Mutations in a nanobody designed against a halobacterial DUF7344 protein

The target was a DUF7344 domain-containing protein from Halobacteria, possibly one domain of it: MTGRLDTGDVNQLFDLLRNPRRRYVLYYLTNHADPVEFDTLASELAAWEANDTGMTATDETVESIRTTLHHIHLPKLADTGVVTVDSESETVELCEIDGLDTFLTDTAEIEWNNQIAADD

The starting nanobody, numbered sequentially along its chain, was: EVQLVESGGGLVQAGGSLRLFCAASGFTFSNYPMAWLRQAPGKRREWVALIFSDGSTLYADSVKDRFTISRDNAKNTVSLQMNSLKPEDTAIYFCARKGMFSPPLWGQGTQVTVSS

A model of the two together, with the target as the first chain:
């Protein structure tokens, strides 16, 4: 799907990027041409979170992340127009929007160069 | 305990190629997204490339199509293949790891010098 970044609500954009799970979903999708399954995203997020706790991701942790992704994060991302969610196939892909790729790579630059804490 | 050790830097002519290596120890390497950053003299440190745990990659525009990041989870290494090198690529190159909620950690770096 193609379109343009809806920047009519700056507060909505900041709310989108406030949460580290949403940021990492966007970074992950940036290099994927094809839609990505919810289960793949949940497993990737669970692996990244396990790094911080020093614990192996459990099935319970993955299920919790999948539920939050499905009911909170993906709807928020879709509402801003940056992703398209297909509920029947349970997949998500990044929208083709002028400036989005540059915006996301600039955000990754800040994140890996500096300490950006989650505020949720 | 946690260690990231970069190697493979050196002097190379413009247009040449160089491959950097980073050896990781003291953590579960396969679970971490890994990155290369670089810092040129008198400039801010900049991000170069990122590789996710599943091998997916993301590159800075300045190195896209010239650099390739890769990982070997069996050997706990991340590599950066650098082709078509330019004098502007002269920098100390750092290997980094980052958890989702924790700050990044960097190694000590390896010097790359590209002569014109």
């Amino acid at each position: 799907m193609t379109g343009r970044l809806d920047t009519g609500d700056v507060n909505q954009l900041f709310d989108l990027l406030r949460n580290p799970r949403r940021r990492y979903v966007l970074y992950y999708l940036t290099n994927h041409a094809d839609p990505v399954e919810f289960d793949t995203l949940a497993s990737e997020l669970a692996a990244w979170e396990a790094n911080d706790t020093g614990m192996t991701a459990t099935d319970e942790t993955v299920e919790s992340i999948r539920t939050t992704l499905h009911h909170i994060h993906l709807p928020k991302l879709a509402d801003t127009g940056v992703v398209t969610v297909d509920s029947e196939s349970e997949t998500v892909e990044l929208c083709e929007i002028d400036g989005l790729d540059t915006f996301l790579t600039d955000t990754a630059e800040i994140e890996w160069n500096n300490q950006i804490a989650a505020d949720d | 305990e946690v260690q990231l050790v970069e190697s493979g830097g050196g002097l190379v002519q413009a247009g040449g190629s160089l491959r950097l290596f980073c050896a990781a120890s003291g953590f579960t390497f396969s679970n971490y997204p890994m990155a290369w950053l670089r810092q040129a003299p008198g400039k801010r440190r900049e991000w170069v490339a990122l590789i996710f745990s599943d091998g997916s990659t993301l590159y800075a525009d300045s190195v896209k199509d010239r650099f390739t990041i890769s990982r070997d989870n069996a050997k706990n290494t991340v590599s950066l293949q650098m082709n078509s090198l330019k004098p502007e690529d002269t920098a100390i190159y750092f290997c980094a790891r980052k958890g989702m909620f924790s700050p990044p950690l960097w190694g000590q770096g390896t010097q790359v010098t590209v002569s014109s």

All structures and binding effects described here were computed, and none was measured.

The first variant, carrying p.Leu50Met in CDR2 and p.Pro104Ser in CDR3, was predicted to bind far worse than the starting design. Both original residues had rested against the target's Trp112, and the variant could not be placed reliably on the target. A more flexible chain at 50 and a small polar one at 104 may have covered the indole ring less well, although their effects could not be separated.

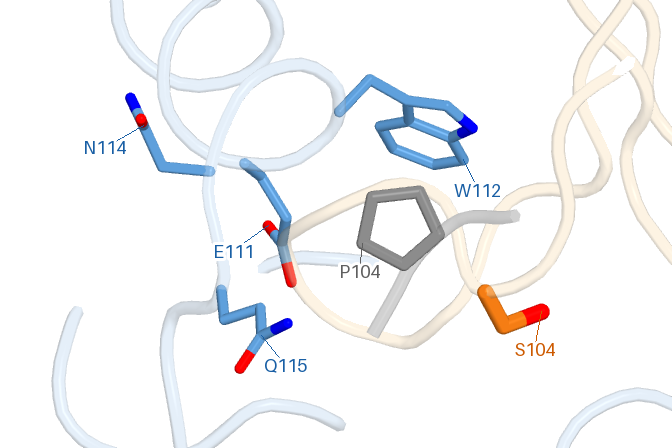
The p.Pro104Ser mutation is laid onto the earlier pose near target Glu111, Trp112 and Gln115, with the old side chain gray, the new one orange and target residues blue. Throughout, dashed lines are the polar contacts of just the one model drawn; the description keeps to bonds found in a majority of the models.

Combining p.Lys98Phe and p.Met100Ile in CDR3 made predicted binding worse. Lys98 had formed a salt bridge with target Glu111 and a hydrogen bond with Tyr24, while Met100 lay among target Pro20, Arg21, Leu45, Trp48 and Glu49. Phenylalanine cannot make those polar bonds, and isoleucine has less reach than methionine, but no dependable pose emerged to show what mattered.

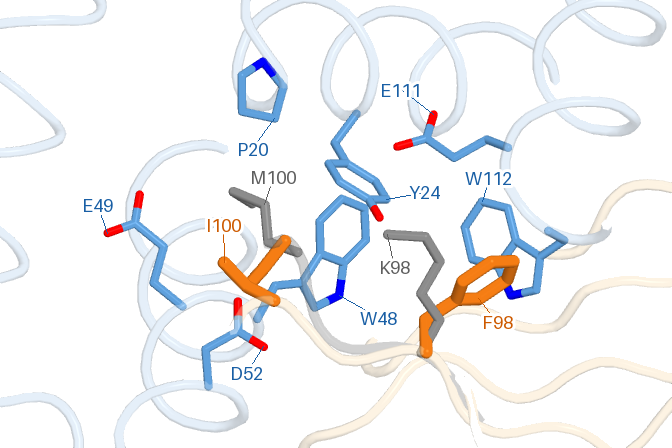
The p.Lys98Phe and p.Met100Ile mutations are laid onto the earlier pose beside target Pro20, Tyr24, Trp48 and Glu111.

With p.Pro33Arg alone, in CDR1, the nanobody was predicted to bind far worse. Pro33 had sat against target Trp48 and Trp112, and the variant's position on the target was uncertain. A long, charged side chain probably fitted poorly where a compact ring had met the aromatic surfaces.

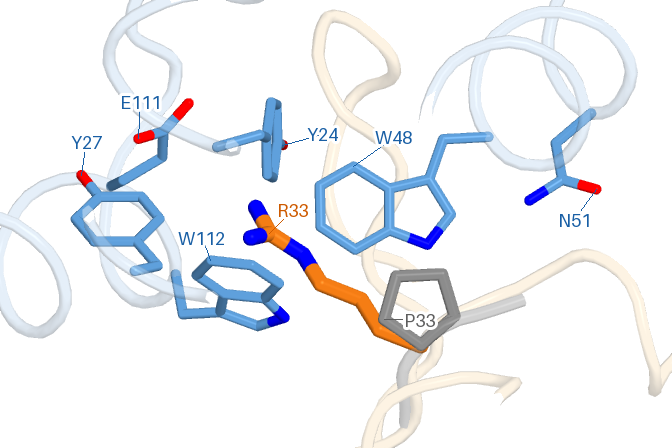
The p.Pro33Arg mutation is laid onto the earlier pose near target Trp48 and Trp112.

The CDR3 mutation p.Ser102Gln gave a variant predicted to bind worse. Ser102 had hydrogen-bonded to target Asp52. Glutamine can also donate a hydrogen bond, but its greater length may have spoiled the geometry; the model was too uncertain to confirm this.

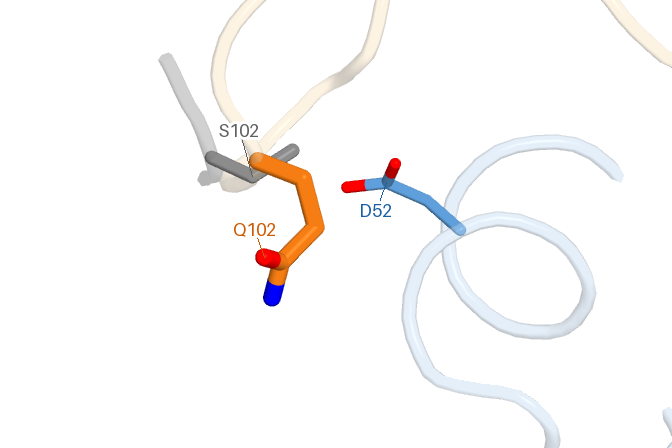
The p.Ser102Gln mutation is shown beside target Asp52.

A variant with p.Pro33Ile and p.Lys98Leu was predicted to bind far worse, and no trustworthy complex was obtained. It gave up both the proline against the target's tryptophans and the lysine that bonded to target Tyr24 and Glu111. Isoleucine kept position 33 nonpolar but removed the ring's restraint on the backbone, a possible cost that this pairing could not isolate.

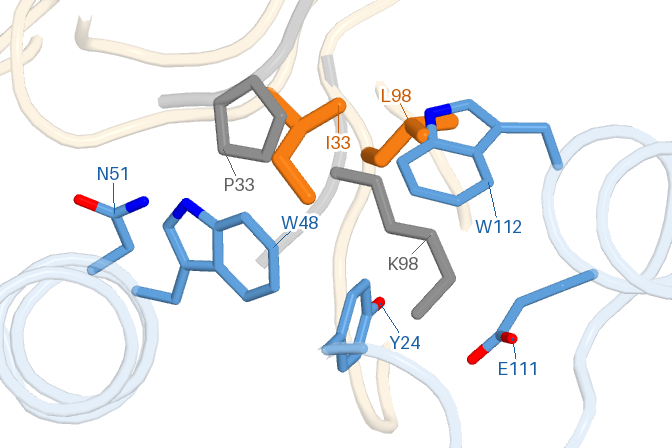
The p.Pro33Ile and p.Lys98Leu mutations are laid onto the earlier pose near target Tyr24, Trp48, Glu111 and Trp112.

Predicted binding was worse when p.Leu58Arg in CDR2 accompanied p.Phe101Leu in CDR3. Leu58 had touched target Thr30 and Thr105, and Phe101 had spread across target Pro20, Glu49, Asp52 and Ala118. The variant added charge at one contact and reduced bulk at the other, but without a reliable pose neither could be held responsible.

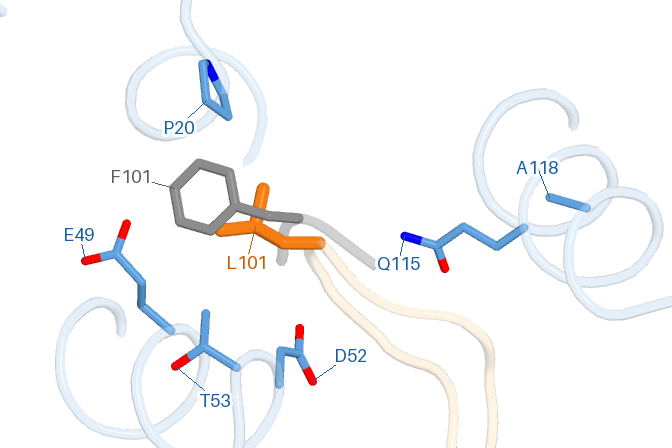
The p.Phe101Leu mutation is shown near target Pro20, Glu49, Asp52 and Ala118.

The pair p.Pro33Arg and p.Lys98Pro was predicted to bind far worse, again with no well-defined complex. Proline at 98 could not reproduce the lysine's bonds to target Tyr24 and Glu111, and it may have constrained CDR3. Arginine at 33 had already caused a large predicted loss alone, however, so little could be learned about position 98.

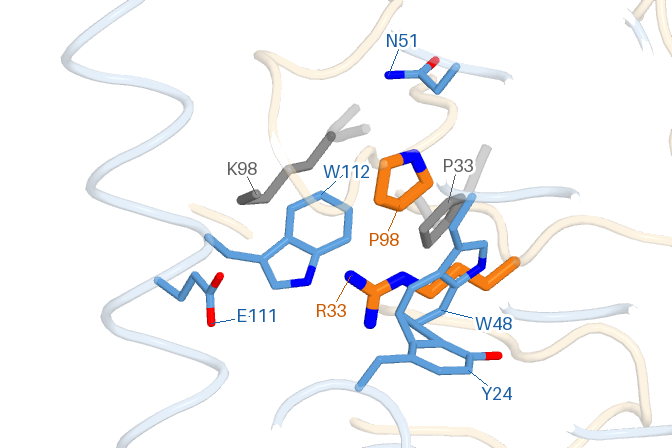
The p.Pro33Arg and p.Lys98Pro mutations are shown near target Tyr24, Trp48, Glu111 and Trp112.

The single CDR3 mutation p.Gly99Ser was predicted to make binding far worse. Gly99 had hydrogen-bonded to target Tyr24 through its backbone, and the variant found no convincing placement. Serine retains the backbone groups, which suggested that the loop needed either glycine's conformational freedom or the space left by its lack of a side chain.

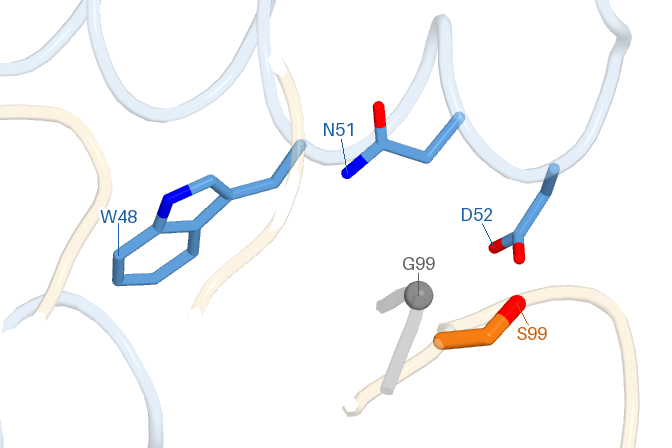
The p.Gly99Ser mutation is laid onto the earlier pose near target Trp48, Asn51 and Asp52.

Together, p.Phe52Leu in CDR2 and p.Lys98Arg produced a variant predicted to bind far worse. Phe52 had nestled against target Tyr27, Tyr28 and Trp48, an aromatic cluster that leucine would probably cover less fully. Arginine preserved the positive charge near target Glu111, though with a bulkier tip. The pose was unresolved, leaving each mutation's share unknown.

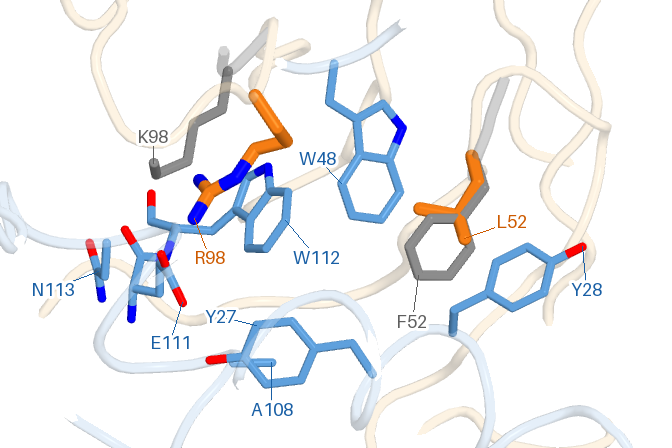
The p.Phe52Leu and p.Lys98Arg mutations are laid onto the earlier pose near target Tyr27, Tyr28, Trp48 and Glu111.

With p.Tyr32Gln in CDR1, the nanobody was predicted to bind better, and this variant became the current lead. Tyr32 had lain against target Asn51 and hydrogen-bonded to its backbone. Gln32 also touched and hydrogen-bonded to Asn51, and its slimmer amide may have let the neighbouring loops settle. Binder Pro33 gained contact with target Ala47, Leu50 reached target Trp48, and the Ser53 backbone bonded to target Glu44. In exchange, Pro33 left target Trp112 and framework Arg45 lost a hydrogen bond to target Asn113.

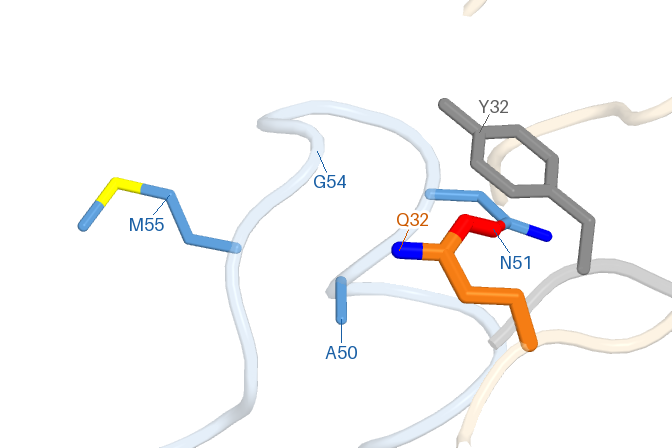
The p.Tyr32Gln mutation is shown beside target Ala50 and Asn51.

Adding p.Phe52Tyr and p.Gly99Asp gave a variant predicted to bind far worse than the current lead. The nanobody shifted: Tyr52 sat away from the aromatic cluster, against target Ala46, Glu49, Thr61 and Ile65, and binder Pro33 lost target Ala47 and Trp48. Gly99 had only grazed the target, and Asp99 made no lasting contact. A side chain at 99, here an acidic one near target Asp52, may again have been the obstacle, but the tyrosine's hydroxyl could also have contributed.

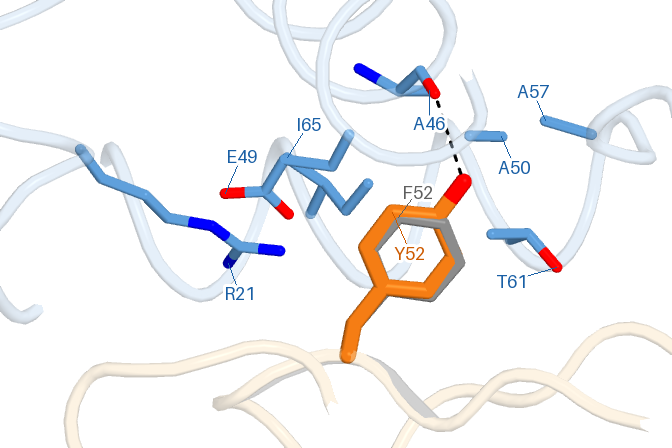
The p.Phe52Tyr mutation is shown near target Ala46, Glu49, Thr61 and Ile65, with the old binder laid onto the new pose.

Introduced into the current lead, p.Pro33Arg was predicted to bind far worse. Here Pro33 had touched target Ala47 and Trp48, with a backbone hydrogen bond to Asn51, whereas the arginine variant had no credible pose. The same result in both backgrounds supported the inference that this site had little room for a large, charged residue.

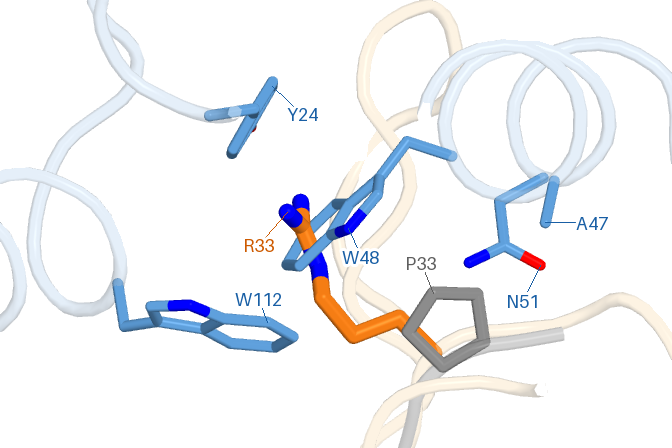
The p.Pro33Arg mutation is laid onto the earlier pose near target Ala47, Trp48 and Asn51.

The variant carrying p.Lys98Leu and p.Pro104Ile was predicted to bind better, and both mutations joined p.Tyr32Gln in the current lead. Leu98 gave up the lysine's bonds to target Tyr24 and Glu111 but kept its contact with Trp112 and its backbone bond to Asn51. Ile104 left target Trp112 for Gln115 and Ile116, and its backbone bonded to Asp119. Framework Leu37 and Arg45 also reached target Ile116, while the backbone bond of framework Trp47 moved from target Glu109 to Asn113. Added nonpolar contact along this helix plausibly outweighed the lost salt bridge, though neither mutation was tested alone. Leucine's acceptance here hinted that isoleucine at 33 had been the earlier liability.

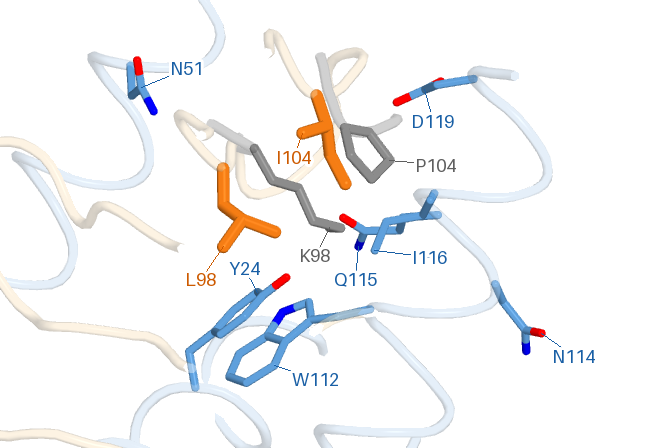
The p.Lys98Leu and p.Pro104Ile mutations are shown near target Tyr24, Trp112, Gln115, Ile116 and Asp119.

With p.Gln32Lys and p.Leu50Phe, predicted binding was far worse than for the current lead. Gln32 had hydrogen-bonded to target Asn51, and Leu50 had touched target Trp48 and Trp112. Lysine replaced a neutral amide with a charge that cannot accept hydrogen bonds, and phenylalanine added bulk. No reliable complex was available to distinguish their effects.

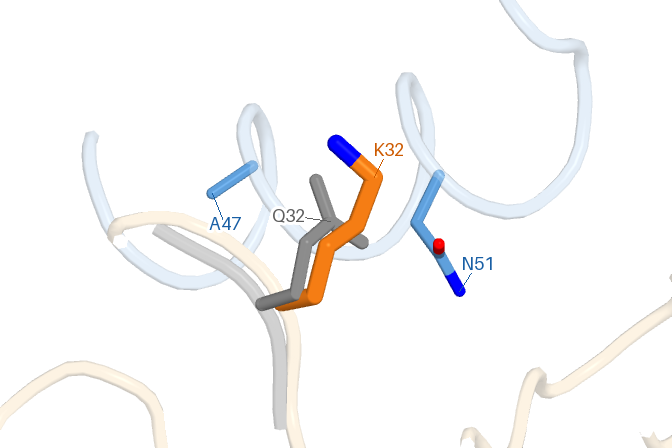
The p.Gln32Lys mutation is shown near target Ala47 and Asn51.

A variant with p.Met100Lys and p.Phe101Tyr was predicted to bind about as well as the current lead, which was retained. Like methionine, Lys100 lay along target Pro20, Trp48 and Glu49. It added a salt bridge to Glu49 but came close to the similarly charged target Arg21. Tyr101 lost the phenylalanine's contacts with target Pro20 and Asp52 and only skimmed the surface. The gains and losses appeared to cancel.

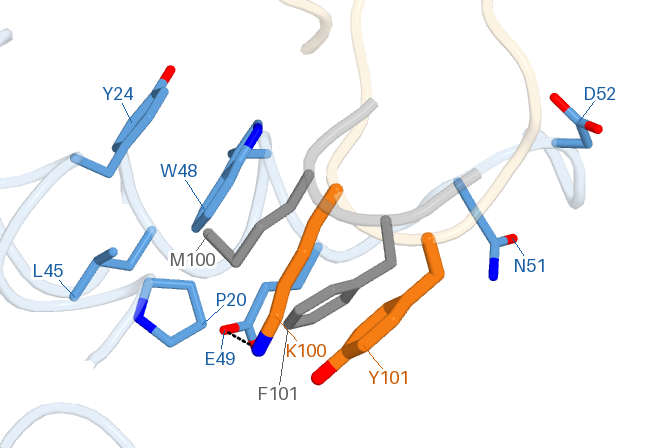
The p.Met100Lys and p.Phe101Tyr mutations are shown near target Pro20, Trp48, Glu49 and Asp52.

Pairing p.Leu50Val with p.Arg97Tyr in CDR3 led to worse predicted binding. The shorter Val50 still touched target Trp112 but no longer reached Trp48. Tyr97 kept the arginine's contact with target Asn51 and added hydrogen bonds to the backbone of Asn51 and Asp52, while binder Gln32 ceased to rest against Asn51. The new bonds may not have compensated for the looser packing.

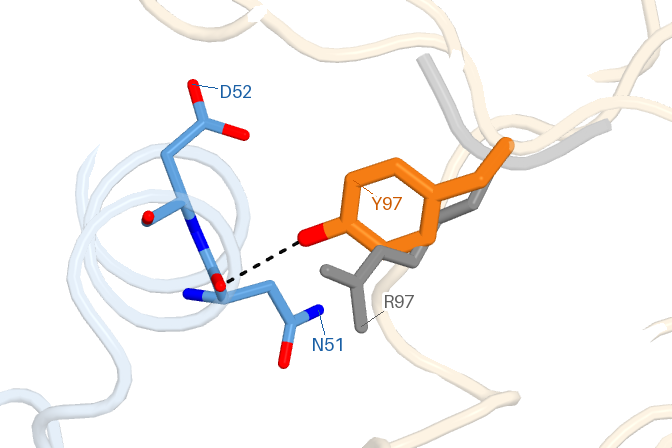
The p.Arg97Tyr mutation is shown beside target Asn51 and Asp52.

The combination of p.Leu50Phe and p.Phe101Ile was predicted to bind better and became the current lead. Phe50 kept target Trp112 and exchanged Trp48 for Tyr24, which binder Phe52 now also touched. Ile101 lost target Pro20 but preserved the contact and backbone bond with Asp52. A closer aromatic fit around Tyr24 was a plausible explanation, although credit could not be divided. The result also pointed to lysine at 32 as the likelier problem in the earlier Phe50 variant.

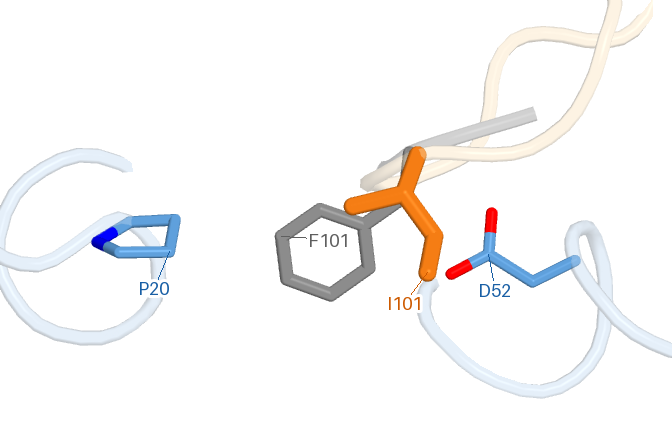
The p.Phe101Ile mutation is shown near target Pro20 and Asp52.

This variant was the best overall. It carried p.Tyr32Gln, p.Leu50Phe, p.Lys98Leu, p.Phe101Ile and p.Pro104Ile, had a confidently modelled interface, and was predicted to bind far better than the starting design.

Its sequence was: EVQLVESGGGLVQAGGSLRLFCAASGFTFSNQPMAWLRQAPGKRREWVAFIFSDGSTLYADSVKDRFTISRDNAKNTVSLQMNSLKPEDTAIYFCARLGMISPILWGQGTQVTVSS

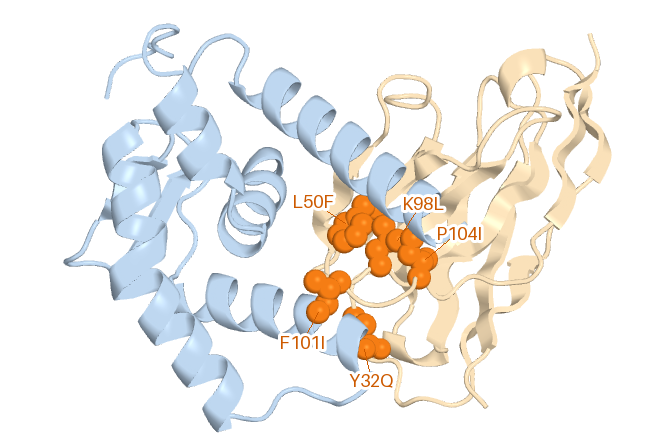
The final complex is shown with the target pale blue, the binder pale orange and the side chains that differ from the start as orange spheres.

Overall, the predictions favored a binder that covered the target's aromatic helical surface with nonpolar side chains. Phenylalanines at binder positions 50 and 52 met target Tyr24, Tyr27, Tyr28 and Trp112 between them, and Pro33 fitted against target Ala47 and Trp48. Leu98 and framework Trp47 also contacted target Trp112, while Ile104 and framework Leu37 and Arg45 gathered around target Ile116. At the polar edge, the predictions favored glutamine at 32 for target Asn51, a long chain at 100 along target Pro20, Trp48 and Glu49, and backbone bonds from 100 and 101 to target Asp52. Neither an aromatic ring at 101 nor the salt bridge from 98 appeared essential.

The clearest things to avoid, each predicted to weaken binding on its own, were arginine at 33, serine in place of Gly99 and glutamine in place of Ser102. On the less certain evidence of paired mutations, the predictions also disfavored lysine at 32, isoleucine at 33, aspartate at 99, valine or methionine at 50, and leucine or tyrosine in place of Phe52.